# Reshaping an antibody interface with gamma-glutamylcyclotransferase

The target was a gamma-glutamylcyclotransferase from the TACK group of archaea, possibly a single domain of it, and the binder was an antibody Fv.

Target sequence: MSRREHAVLEGFRLEFNKISSQNPREGYANIVRDPESVVEGILYEIEESDLRKLDKFKGYPSHYRRTRVYVKLDNGERVEAITYIAQPEKVKSGLRPSKEYLSHLLRGSDLLSKEYCEKLKRIPTL

Starting design: VH: QVQLQQPGAELVKPGASVKLSCKASGYTFTKYVDHWVKQRPGRGLEWIGRIRAEDGNTKYNEKFKSKATLTVDKPSSTAYMQLSSLTSEDSAVYYCARLESDEKPVYLYWGQGTTLTVSS VL: QAVVTQESALTTSPGETVTLTCRSSTGPVTEGNFANWVQEKPDHLFTGLIGGTSDRLPGVPARFSGSLIGDKAALTITGAQTEDEAIYFCALIFNGALVFGGGTKLTVL

Computed backbone of the complex, before any changes:
Amino acid sequence: MSRREHAVLEGFRLEFNKISSQNPREGYANIVRDPESVVEGILYEIEESDLRKLDKFKGYPSHYRRTRVYVKLDNGERVEAITYIAQPEKVKSGLRPSKEYLSHLLRGSDLLSKEYCEKLKRIPTL
Amino acid sequence: QVQLQQPGAELVKPGASVKLSCKASGYTFTKYVDHWVKQRPGRGLEWIGRIRAEDGNTKYNEKFKSKATLTVDKPSSTAYMQLSSLTSEDSAVYYCARLESDEKPVYLYWGQGTTLTVSS
Amino acid sequence: QAVVTQESALTTSPGETVTLTCRSSTGPVTEGNFANWVQEKPDHLFTGLIGGTSDRLPGVPARFSGSLIGDKAALTITGAQTEDEAIYFCALIFNGALVFGGGTKLTVL
């Protein structure tokens, strides 16, 4: 990965509502449309072979689909990016991330705003 | 289905204030956003601002920030917009439009509008 | 501040398919802008048609559909009817604020 920048996706909200095949109470990360919210994340530049590896990790296309989005960088630039959205049939309400899963996400949050990181830490877990 | 009811007309004097209402009936959500929109003939639609029902958070178009004050009364499911220091430039039709952003689909439901006339 | 642009006027005939477009000055229109389409008929009668880019409001005839086409939001009327003669506004959402296009006057002759 040759690019690693803080980015903001407007009009979406992070939820943990993608089902786990292993634990019926566990939810994985997903983004849902919400005109009042943003998702903070990290923009990576990757090779095509790395995208195929991510596809396998995400269970594309059966669990997640790819979609094109535009993200806002700290300098105000808007950049086209690819992200994953859970397939509708894999979404369920009332799920929670495991403490371990959330801790992995938090370890990758070094570029996110302090305010957003505090929001992530307050997410209820199993 | 949500229905937004607004008074059809208001007649007020220059310099006064007015409080326009928008009452929702039918389906009641606690997570919705009420937008207010101004329309004058030949001037298109102007967004005034919005208020988020669950926490009362407001955003305003900068043009209207000193003119309009948005509030909501959750028990009655009624949104209000107060317009101050009225002039003839404030004569217009004012709509409330509710955005249900909590779930899919994300719709704008429109009130019928209030025609405000500012006249001596 | 984003500027939202629509065709000022379009003319069609009964039975024809017509597409109205909605462009943003800040870049491509996406699902994150929640394109909404509203119809205005005489006496300031506002009727919501499409929300969230492509979702038809209850009671809206099936001939109305919403989509993204290239960098724009689009409202397509498949088989226009004389009663569809109206002004059509699009609205895009940018960080909780609505931005309206100038409206397209659709004439059906």
């Amino acid at each position: 990965m040759s690019r690693r920048e803080h980015a903001v996706l407007e009009g979406f909200r992070l939820e943990f509502n993608k089902i786990s095949s292993q634990n019926p109470r566990e939810g994985y990360a997903n983004i849902v449309r919400d005109p009042e919210s943003v998702v903070e994340g990290i923009l990576y530049e990757i090779e095509e072979s790395d995208l195929r590896k991510l596809d396998k990790f995400k269970g594309y296309p059966s669990h997640y689909r790819r979609t094109r989005v535009y993200v806002k960088l700290d300098n105000g630039e808007r950049v086209e990016a690819i992200t994953y959205i859970a397939q509708p049939e894999k979404v369920k309400s009332g799920l929670r991330p495991s403490k371990e899963y959330l801790s992995h996400l938090l370890r990758g949050s070094d570029l996110l705003s302090k305010e957003y990181c505090e929001k992530l830490k307050r997410i209820p877990t199993l | 289905q949500v229905q937004l009811q607004q008074p059809g007309a208001e007649l007020v004097k220059p310099g006064a204030s007015v409080k326009l209402s928008c009452k929702a009936s039918g389906y009641t959500f606690t997570k919705y956003v009420d937008h207010w929109v101004k329309q004058r003939p030949g001037r298109g639609l102007e967004w005034i601002g919005r208020i988020r029902a669950e926490d009362g958070n407001t955003k305003y178009n900068e043009k209207f920030k000193s003119k309009a004050t948005l509030t909501v009364d959750k028990p009655s499911s009624t949104a209000y917009m107060q317009l101050s220091s009225l002039t003839s430039e404030d004569s217009a039709v004012y709509y409330c439009a509710r955005l249900e952003s909590d779930e899919k689909p994300v719709y704008l439901y429109w009130g019928q509008g209030t025609t405000l006339t500012v006249s001596s | 501040q984003a500027v939202v642009t629509q065709e000022s006027a379009l003319t069609t005939s009964p039975g024809e398919t017509v597409t109205l477009t909605c462009r943003s000055s800040t870049g491509p229109v996406t699902e994150g802008n929640f394109a909404n389409w509203v119809q205005e008929k005489p006496d300031h009668l506002f009727t919501g048609l499409i929300g969230g880019t492509s979702d038809r409001l209850p009671g809206v005839p099936a001939r109305f559909s919403g989509s993204l086409i290239g960098d724009k939001a689009a409202l397509t009327i498949t088989g226009a009817q004389t009663e569809d003669e109206a002004i059509y506004f699009c609205a895009l959402i940018f960080n909780g604020a609505l931005v309206f296009g100038g409206g397209t006057k659709l004439t059906v002759l």

Numbering runs sequentially along each chain. Binder residues carry a VH or VL prefix, and all others belong to the target. All structures were predictions, and every verdict on binding was computed from their interfaces rather than measured.

The starting design gripped a target loop containing Pro35 and Glu36. VH Leu99, VH Ser101, VL Phe34 and VL Ile93 surrounded Pro35, while VH Arg50 and VH Arg52 formed salt bridges with Glu36. On nearby strands, the VL Gly52 backbone hydrogen-bonded to Arg33, and VL Pro28 and VL Thr30 rested against Tyr70. Each design was built on the best so far, called the reference, and compared with it.

## 1. VH Val106Ile + VL Thr30Met

VH Val106, in CDR-H3, only grazed Pro35, and VL Thr30, in CDR-L1, lay against Tyr70. The double swap outperformed the starting design in silico and became the reference.

VH Ile106 now pressed against Pro35, and VL Met30 kept the Tyr70 contact. Isoleucine's extra carbon plausibly filled space beside the proline ring, although this design could not separate the two swaps.

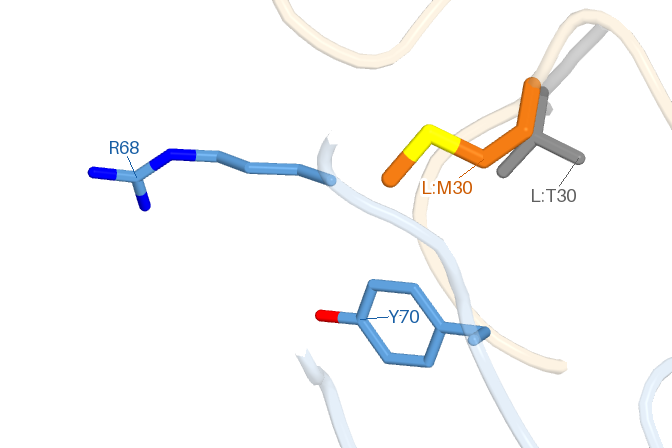
VL Thr30Met near Arg68 and Tyr70, with the old side chain gray, the new one orange and target residues blue. Each close-up shows one of several predicted models, with close polar atoms joined by dashes; the text counts only contacts that most of the models share.

## 2. VL Phe34Met + VL Asn95Phe

VL Phe34 lay across Gly11, Arg33, Asp34 and Pro35, while VL Asn95, in CDR-L3, touched Glu10. These swaps were predicted to weaken binding and were dropped.

VL Met34 lost Asp34, and VL Phe95 still met Glu10. VL Glu31 gained a hydrogen bond to Thr67, but a flexible methionine may have covered this patch less well than a flat ring.

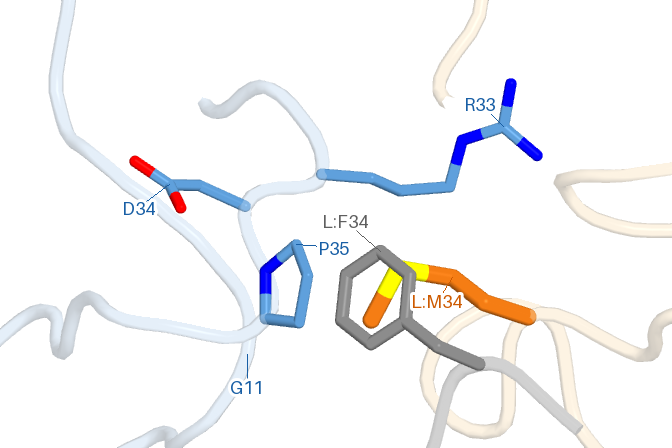
VL Phe34Met beside Gly11, Arg33, Asp34 and Pro35.

## 3. VL Gly96Arg

In the reference, VL Gly96 of CDR-L3 made only slight contact with Pro35 and Glu36. With arginine there, the design ranked better and took over as the reference.

VL Arg96 lay against Glu36, and the VL Glu31 bond to Thr67 appeared, while VH Arg52 kept its Glu36 salt bridge but lost close packing. A long, positive side chain probably suited this acidic spot, even without a salt bridge of its own.

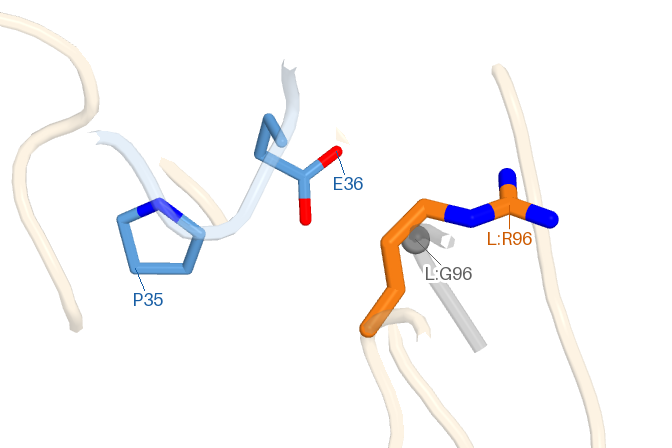
VL Gly96Arg next to Pro35 and Glu36.

## 4. VL Gly52Ile + VL Ile93Glu + VL Asn95Leu

VL Gly52, in CDR-L2, bonded to Arg33 through its backbone, VL Ile93 leaned on Pro35, and VL Asn95 brushed Glu10. The design underperformed badly in silico.

No reliable complex emerged, so its contacts could not be read. Crowding at the glycine, or a charge placed against the nonpolar proline, could have been responsible.

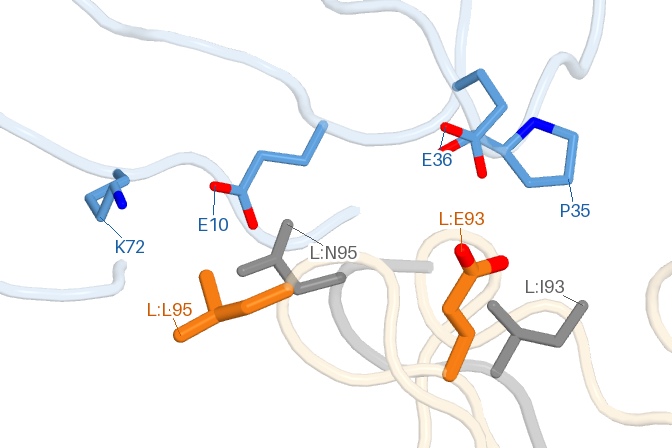
VL Ile93Glu + VL Asn95Leu with Glu10, Pro35, Glu36 and Lys72.

## 5. VH Ile106Val + VL Phe34Ile + VL Asn95Lys

VH Ile106 touched Pro35, VL Phe34 spanned Gly11 and Arg33 through Pro35, and VL Asn95 skimmed Glu10. This combination ranked worse than the reference.

VH Val106 reached Arg33 and Pro35, but VL Ile34 lost Gly11 and VH Arg50 stopped packing against Glu36. VL Lys95 hardly engaged Glu10 despite its opposite charge. Losing the aromatic ring was again a plausible cost.

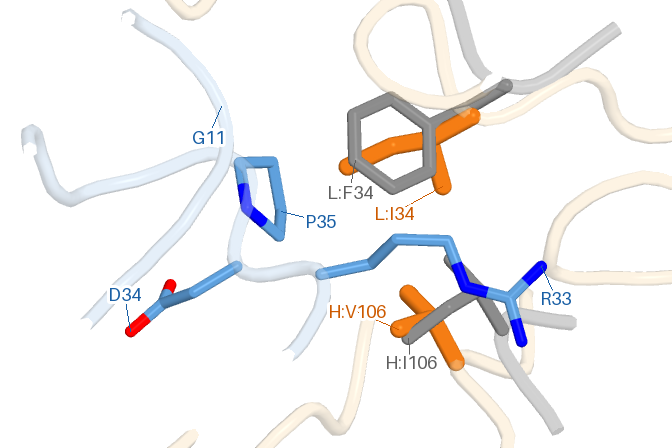
VL Phe34Ile + VH Ile106Val around Gly11, Arg33, Asp34 and Pro35.

## 6. VH Arg50Lys + VL Gly32Leu + VL Gly52Leu

VH Arg50, in CDR-H2, was salt-bridged to Glu36, VL Gly32 grazed Phe12, and VL Gly52 bonded to Arg33. Predicted binding weakened sharply.

The binder could not be placed with confidence. Glycines allow close approach and unusual backbone angles, which leucines may have prevented, though the lysine could also have contributed.

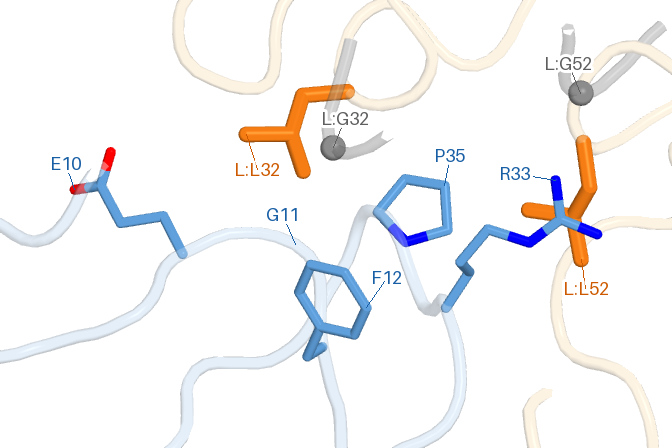
VL Gly52Leu + VL Gly32Leu with Glu10, Gly11, Phe12, Arg33 and Pro35.

## 7. VH Arg52Lys + VL Met30Asn

VH Arg52 paired with Glu36, and VL Met30 by now stretched across Arg68, Val69, Tyr70 and Glu80. The pair of swaps underperformed in silico.

VH Lys52 lost the salt bridge, and VL Asn30 scarcely reached Tyr70. VH Arg50 lost its packing on Glu36, and VL Glu31 traded its Thr67 bond for contact with Arg33. Positive charge alone apparently did not replace arginine's longer, forked tip, but both sites had loosened.

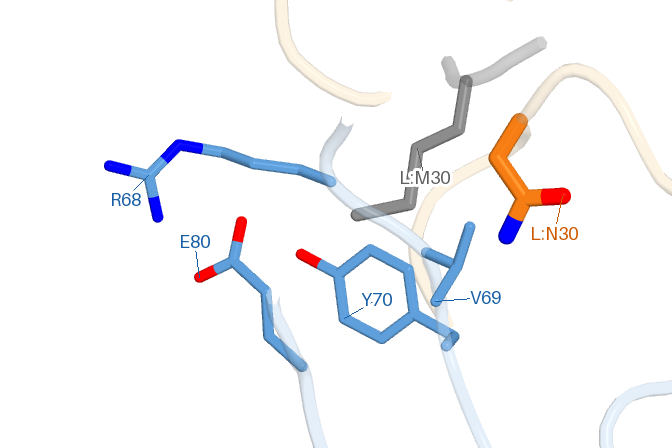
VL Met30Asn facing Arg68, Val69, Tyr70 and Glu80.

## 8. VL Met30Thr

This swap restored the starting residue where VL Met30 covered Arg68, Val69, Tyr70 and Glu80. The design ranked about level with the reference, which kept its methionine.

VL Thr30 touched only Val69 and Tyr70, so methionine's extra reach seemed to add little. That hinted that VH Val106Ile had supplied the gain in design 1.

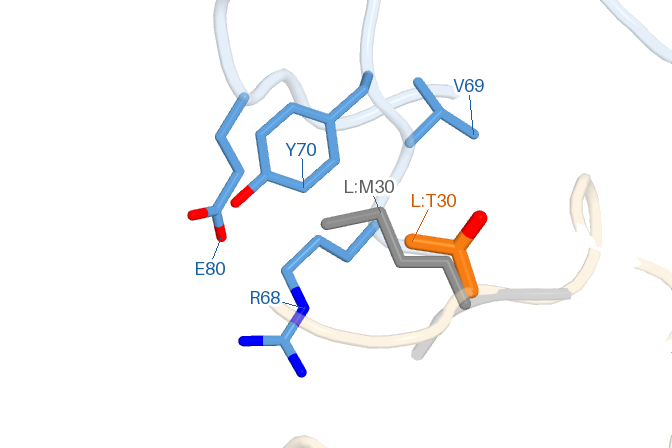
VL Met30Thr beside Arg68, Val69, Tyr70 and Glu80.

## 9. VH Ile106Tyr + VL Gly27Asn + VL Phe34Ser

VH Ile106 and VL Phe34 both bore on Pro35, the latter also covering Gly11, Arg33 and Asp34, while VL Gly27 brushed Tyr70. Together the swaps were predicted to weaken binding.

VH Tyr106 hydrogen-bonded to Arg13 and Asp34, and VL Asn27 settled against Tyr70. However, VL Ser34 retained just a trace of contact with Pro35, and the Thr67 bond vanished. The new polar contacts probably could not repay the missing ring.

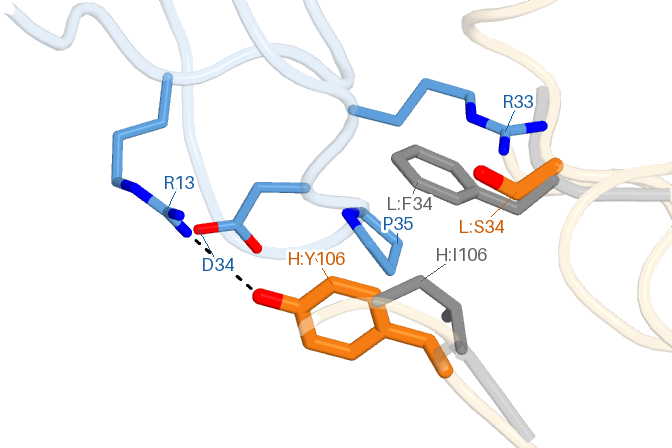
VH Ile106Tyr + VL Phe34Ser with Arg13, Arg33, Asp34 and Pro35, the old binder laid onto the new pose.

## 10. VL Pro28Asp + VL Met30Glu + VL Gly52Thr

VL Pro28 and VL Met30 both met Tyr70, the latter also reaching Arg68, Val69 and Glu80. VL Gly52 bonded to Arg33. The result ranked far worse.

VL Asp28 nearly left Tyr70, VL Glu30 touched nothing else, and VL Thr52 contacted Arg33 without the backbone bond. The Thr67 bond went too. Two new acids near Glu80 may have added repulsion to these losses.

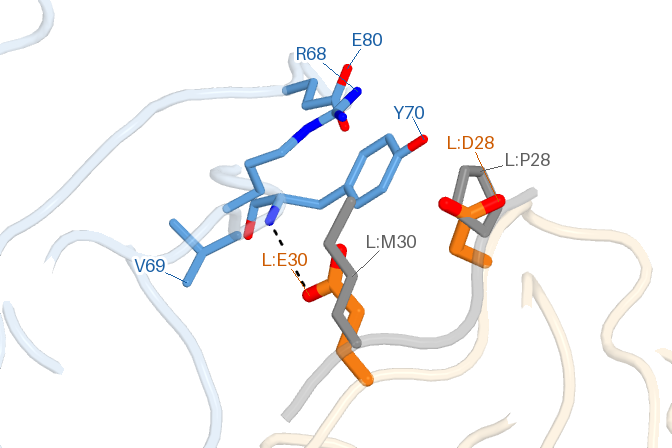
VL Met30Glu + VL Pro28Asp near Arg68, Val69, Tyr70 and Glu80.

## 11. VL Thr26Arg + VL Gly52Arg + VL Arg96Tyr

VL Thr26 skimmed Tyr70, VL Gly52 held Arg33, and VL Arg96 lay along Glu36. In silico, this design underperformed by a wide margin.

VL Arg26 made a backbone bond to Tyr70 but approached Arg78, while VL Arg52 kept its backbone bond but put a positive charge beside Arg33. VL Tyr96 still touched Glu36, now without a complementary charge. Poor charge matching was a likely explanation.

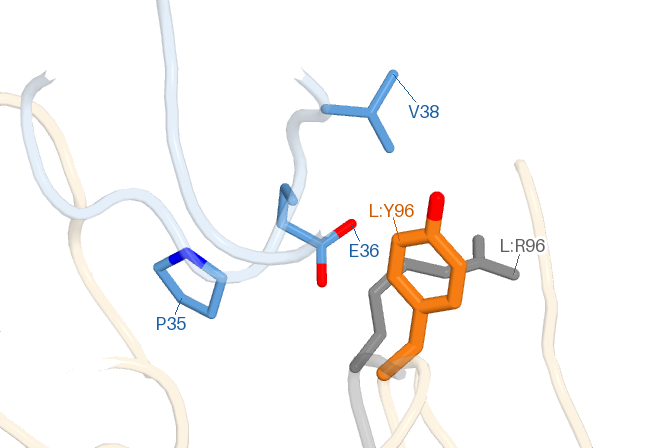
VL Arg96Tyr with Pro35, Glu36 and Val38.

## 12. VL Phe34Tyr + VL Asp55Met + VL Ile93Asn

VL Phe34 covered Gly11 and Arg33 through Pro35, VL Asp55 formed a salt bridge with Arg33, and VL Ile93 flanked Pro35. The swaps were predicted to weaken binding greatly.

VL Tyr34 kept the ring's contacts and added hydrogen bonds to the Gly11 and Asp34 backbones. But VL Met55 lost steady contact, VL Asn93 hardly met Pro35, and VH Ile106 left Pro35. VL Met30 also lost Glu80, and VL Glu31 lost a salt bridge to Arg65. The tyrosine therefore was not necessarily at fault.

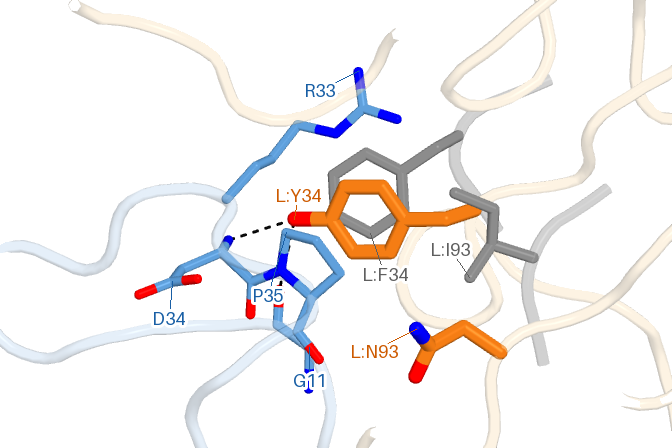
VL Phe34Tyr + VL Ile93Asn around Gly11, Arg33, Asp34 and Pro35.

## 13. VL Arg96Asp

This single swap reversed the charge of VL Arg96, which rested against Glu36. The design ranked far below the reference.

The prediction gave no dependable pose. Repulsion between the aspartate and Glu36 was the simplest inference, consistent with arginine's advantage over glycine in design 3.

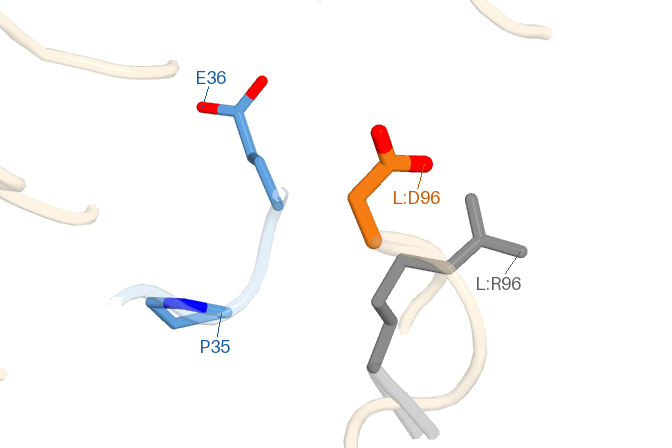
VL Arg96Asp near Pro35 and Glu36.

## 14. VL Pro28Leu

VL Pro28 sat against the Tyr70 side of the site. Leucine in its place underperformed in silico.

VL Leu28 exchanged that packing for a backbone hydrogen bond to Tyr70, and VL Glu31 lost its bond to Thr67. Removing proline freed a backbone NH, but leucine apparently offered too little to offset the lost contacts.

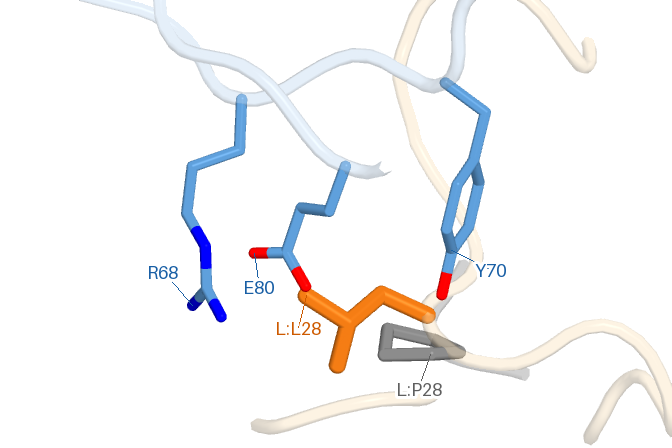
VL Pro28Leu with Arg68, Tyr70 and Glu80.

## 15. VH Asp102Phe + VL Pro28Val + VL Phe34Trp

VH Asp102, in CDR-H3, was salt-bridged to Arg13 but close to the like-charged Asp34. VL Pro28 touched Tyr70, and VL Phe34 covered its patch from Gly11 to the Pro35 loop. Predicted binding fell steeply.

VH Phe102 lay over Asp34, Pro35 and Glu36, and VL Val28 stayed on Tyr70. VL Trp34 lost Gly11 and Asp34, while CDR-L1 also lost its hold on Glu80 and Thr67. The larger rings may have shifted the fit.

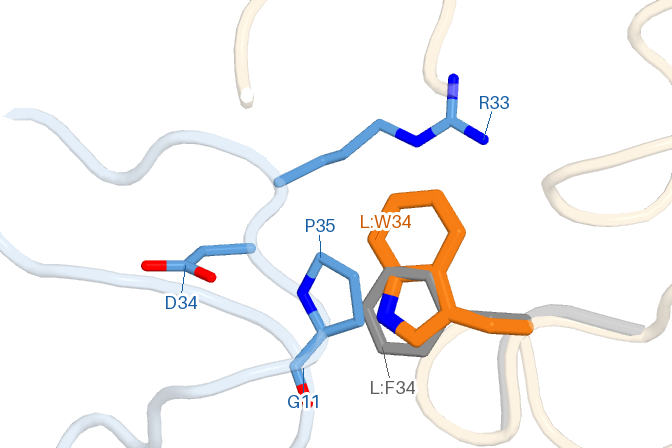
VL Phe34Trp with Gly11, Arg33, Asp34 and Pro35, the old binder laid onto the new pose.

## 16. VH Arg50Lys + VL Gly32Arg + VL Phe34Trp

VH Arg50 paired with Glu36, VL Gly32 brushed Phe12, and VL Phe34 lay over Gly11, Arg33, Asp34 and Pro35. This design ranked much worse.

With no trustworthy complex, the cause stayed open. As in design 6, a shortened partner for Glu36 came together with added bulk near Phe12.

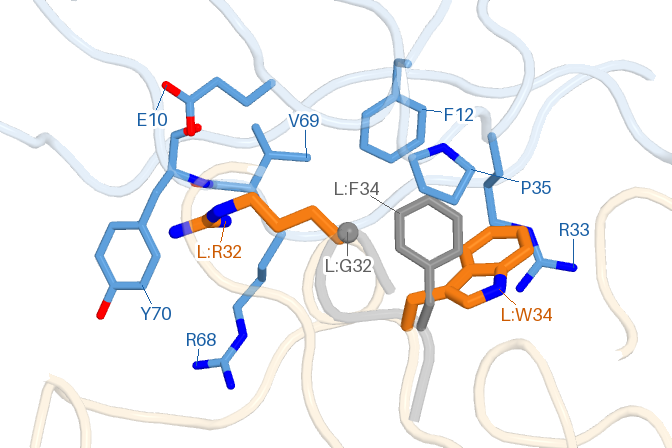
VL Phe34Trp + VL Gly32Arg near Glu10, Phe12, Arg33, Pro35 and Tyr70, the variant laid onto the earlier design's pose.

## 17. VH Asp102Asn + VH Glu103Asp + VL Pro28Lys

VH Asp102 paired with Arg13 while sitting near Asp34, VH Glu103 had no steady contact, and VL Pro28 touched Tyr70. These swaps were predicted to strengthen binding, making this design the reference.

VL Lys28 packed against Tyr70, bonded to it through the backbone and formed a salt bridge with Glu80, despite nearby Arg68. VL Thr26 gained a backbone bond to Arg78. VH Asn102 and VH Asp103 only grazed Arg13. The lysine offered a charge partner that leucine had not, but relief of repulsion from Asp34 may also have helped.

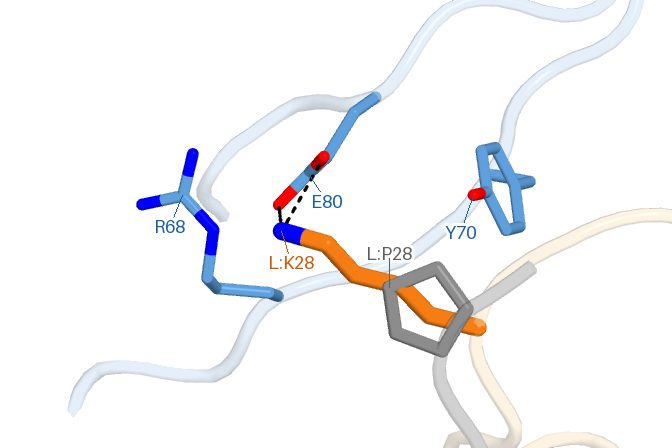
VL Pro28Lys among Arg68, Tyr70 and Glu80.

## What the target wants from a binder

Design 17 was the best overall, ranking far better than the start with a confidently predicted interface. It carried VH Asp102Asn + VH Glu103Asp + VH Val106Ile + VL Pro28Lys + VL Thr30Met + VL Gly96Arg.

Final design: VH: QVQLQQPGAELVKPGASVKLSCKASGYTFTKYVDHWVKQRPGRGLEWIGRIRAEDGNTKYNEKFKSKATLTVDKPSSTAYMQLSSLTSEDSAVYYCARLESNDKPIYLYWGQGTTLTVSS VL: QAVVTQESALTTSPGETVTLTCRSSTGKVMEGNFANWVQEKPDHLFTGLIGGTSDRLPGVPARFSGSLIGDKAALTITGAQTEDEAIYFCALIFNRALVFGGGTKLTVL

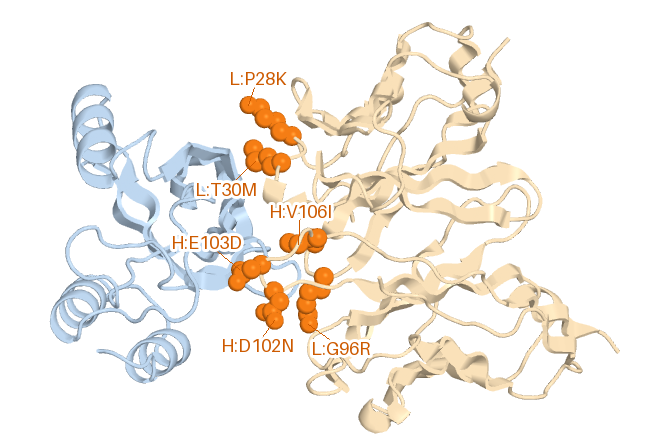
The whole final complex, target pale blue and binder pale orange, with side chains that differ from the start as orange spheres.

The predictions favored a nonpolar pocket for Pro35, built from VH Leu99, VH Ile106, VL Phe34 and VL Ile93, and arginines around Glu36 at VH 50, VH 52 and VL 96. Arg33 was best served by the VL Gly52 backbone and acidic VL Asp55. Along the strands, the models favored VL Lys28 reaching Tyr70 and Glu80, VL Glu31 meeting Arg65 and Thr67, and either methionine or threonine at VL 30.

The clearest things to avoid were aspartate at VL 96 and leucine at VL 28, each tested alone. Every design that replaced VL Phe34, VL Gly32, VL Gly52, VL Ile93 or either VH arginine at Glu36 also ranked worse, although those swaps always came with others, so their individual costs remained uncertain.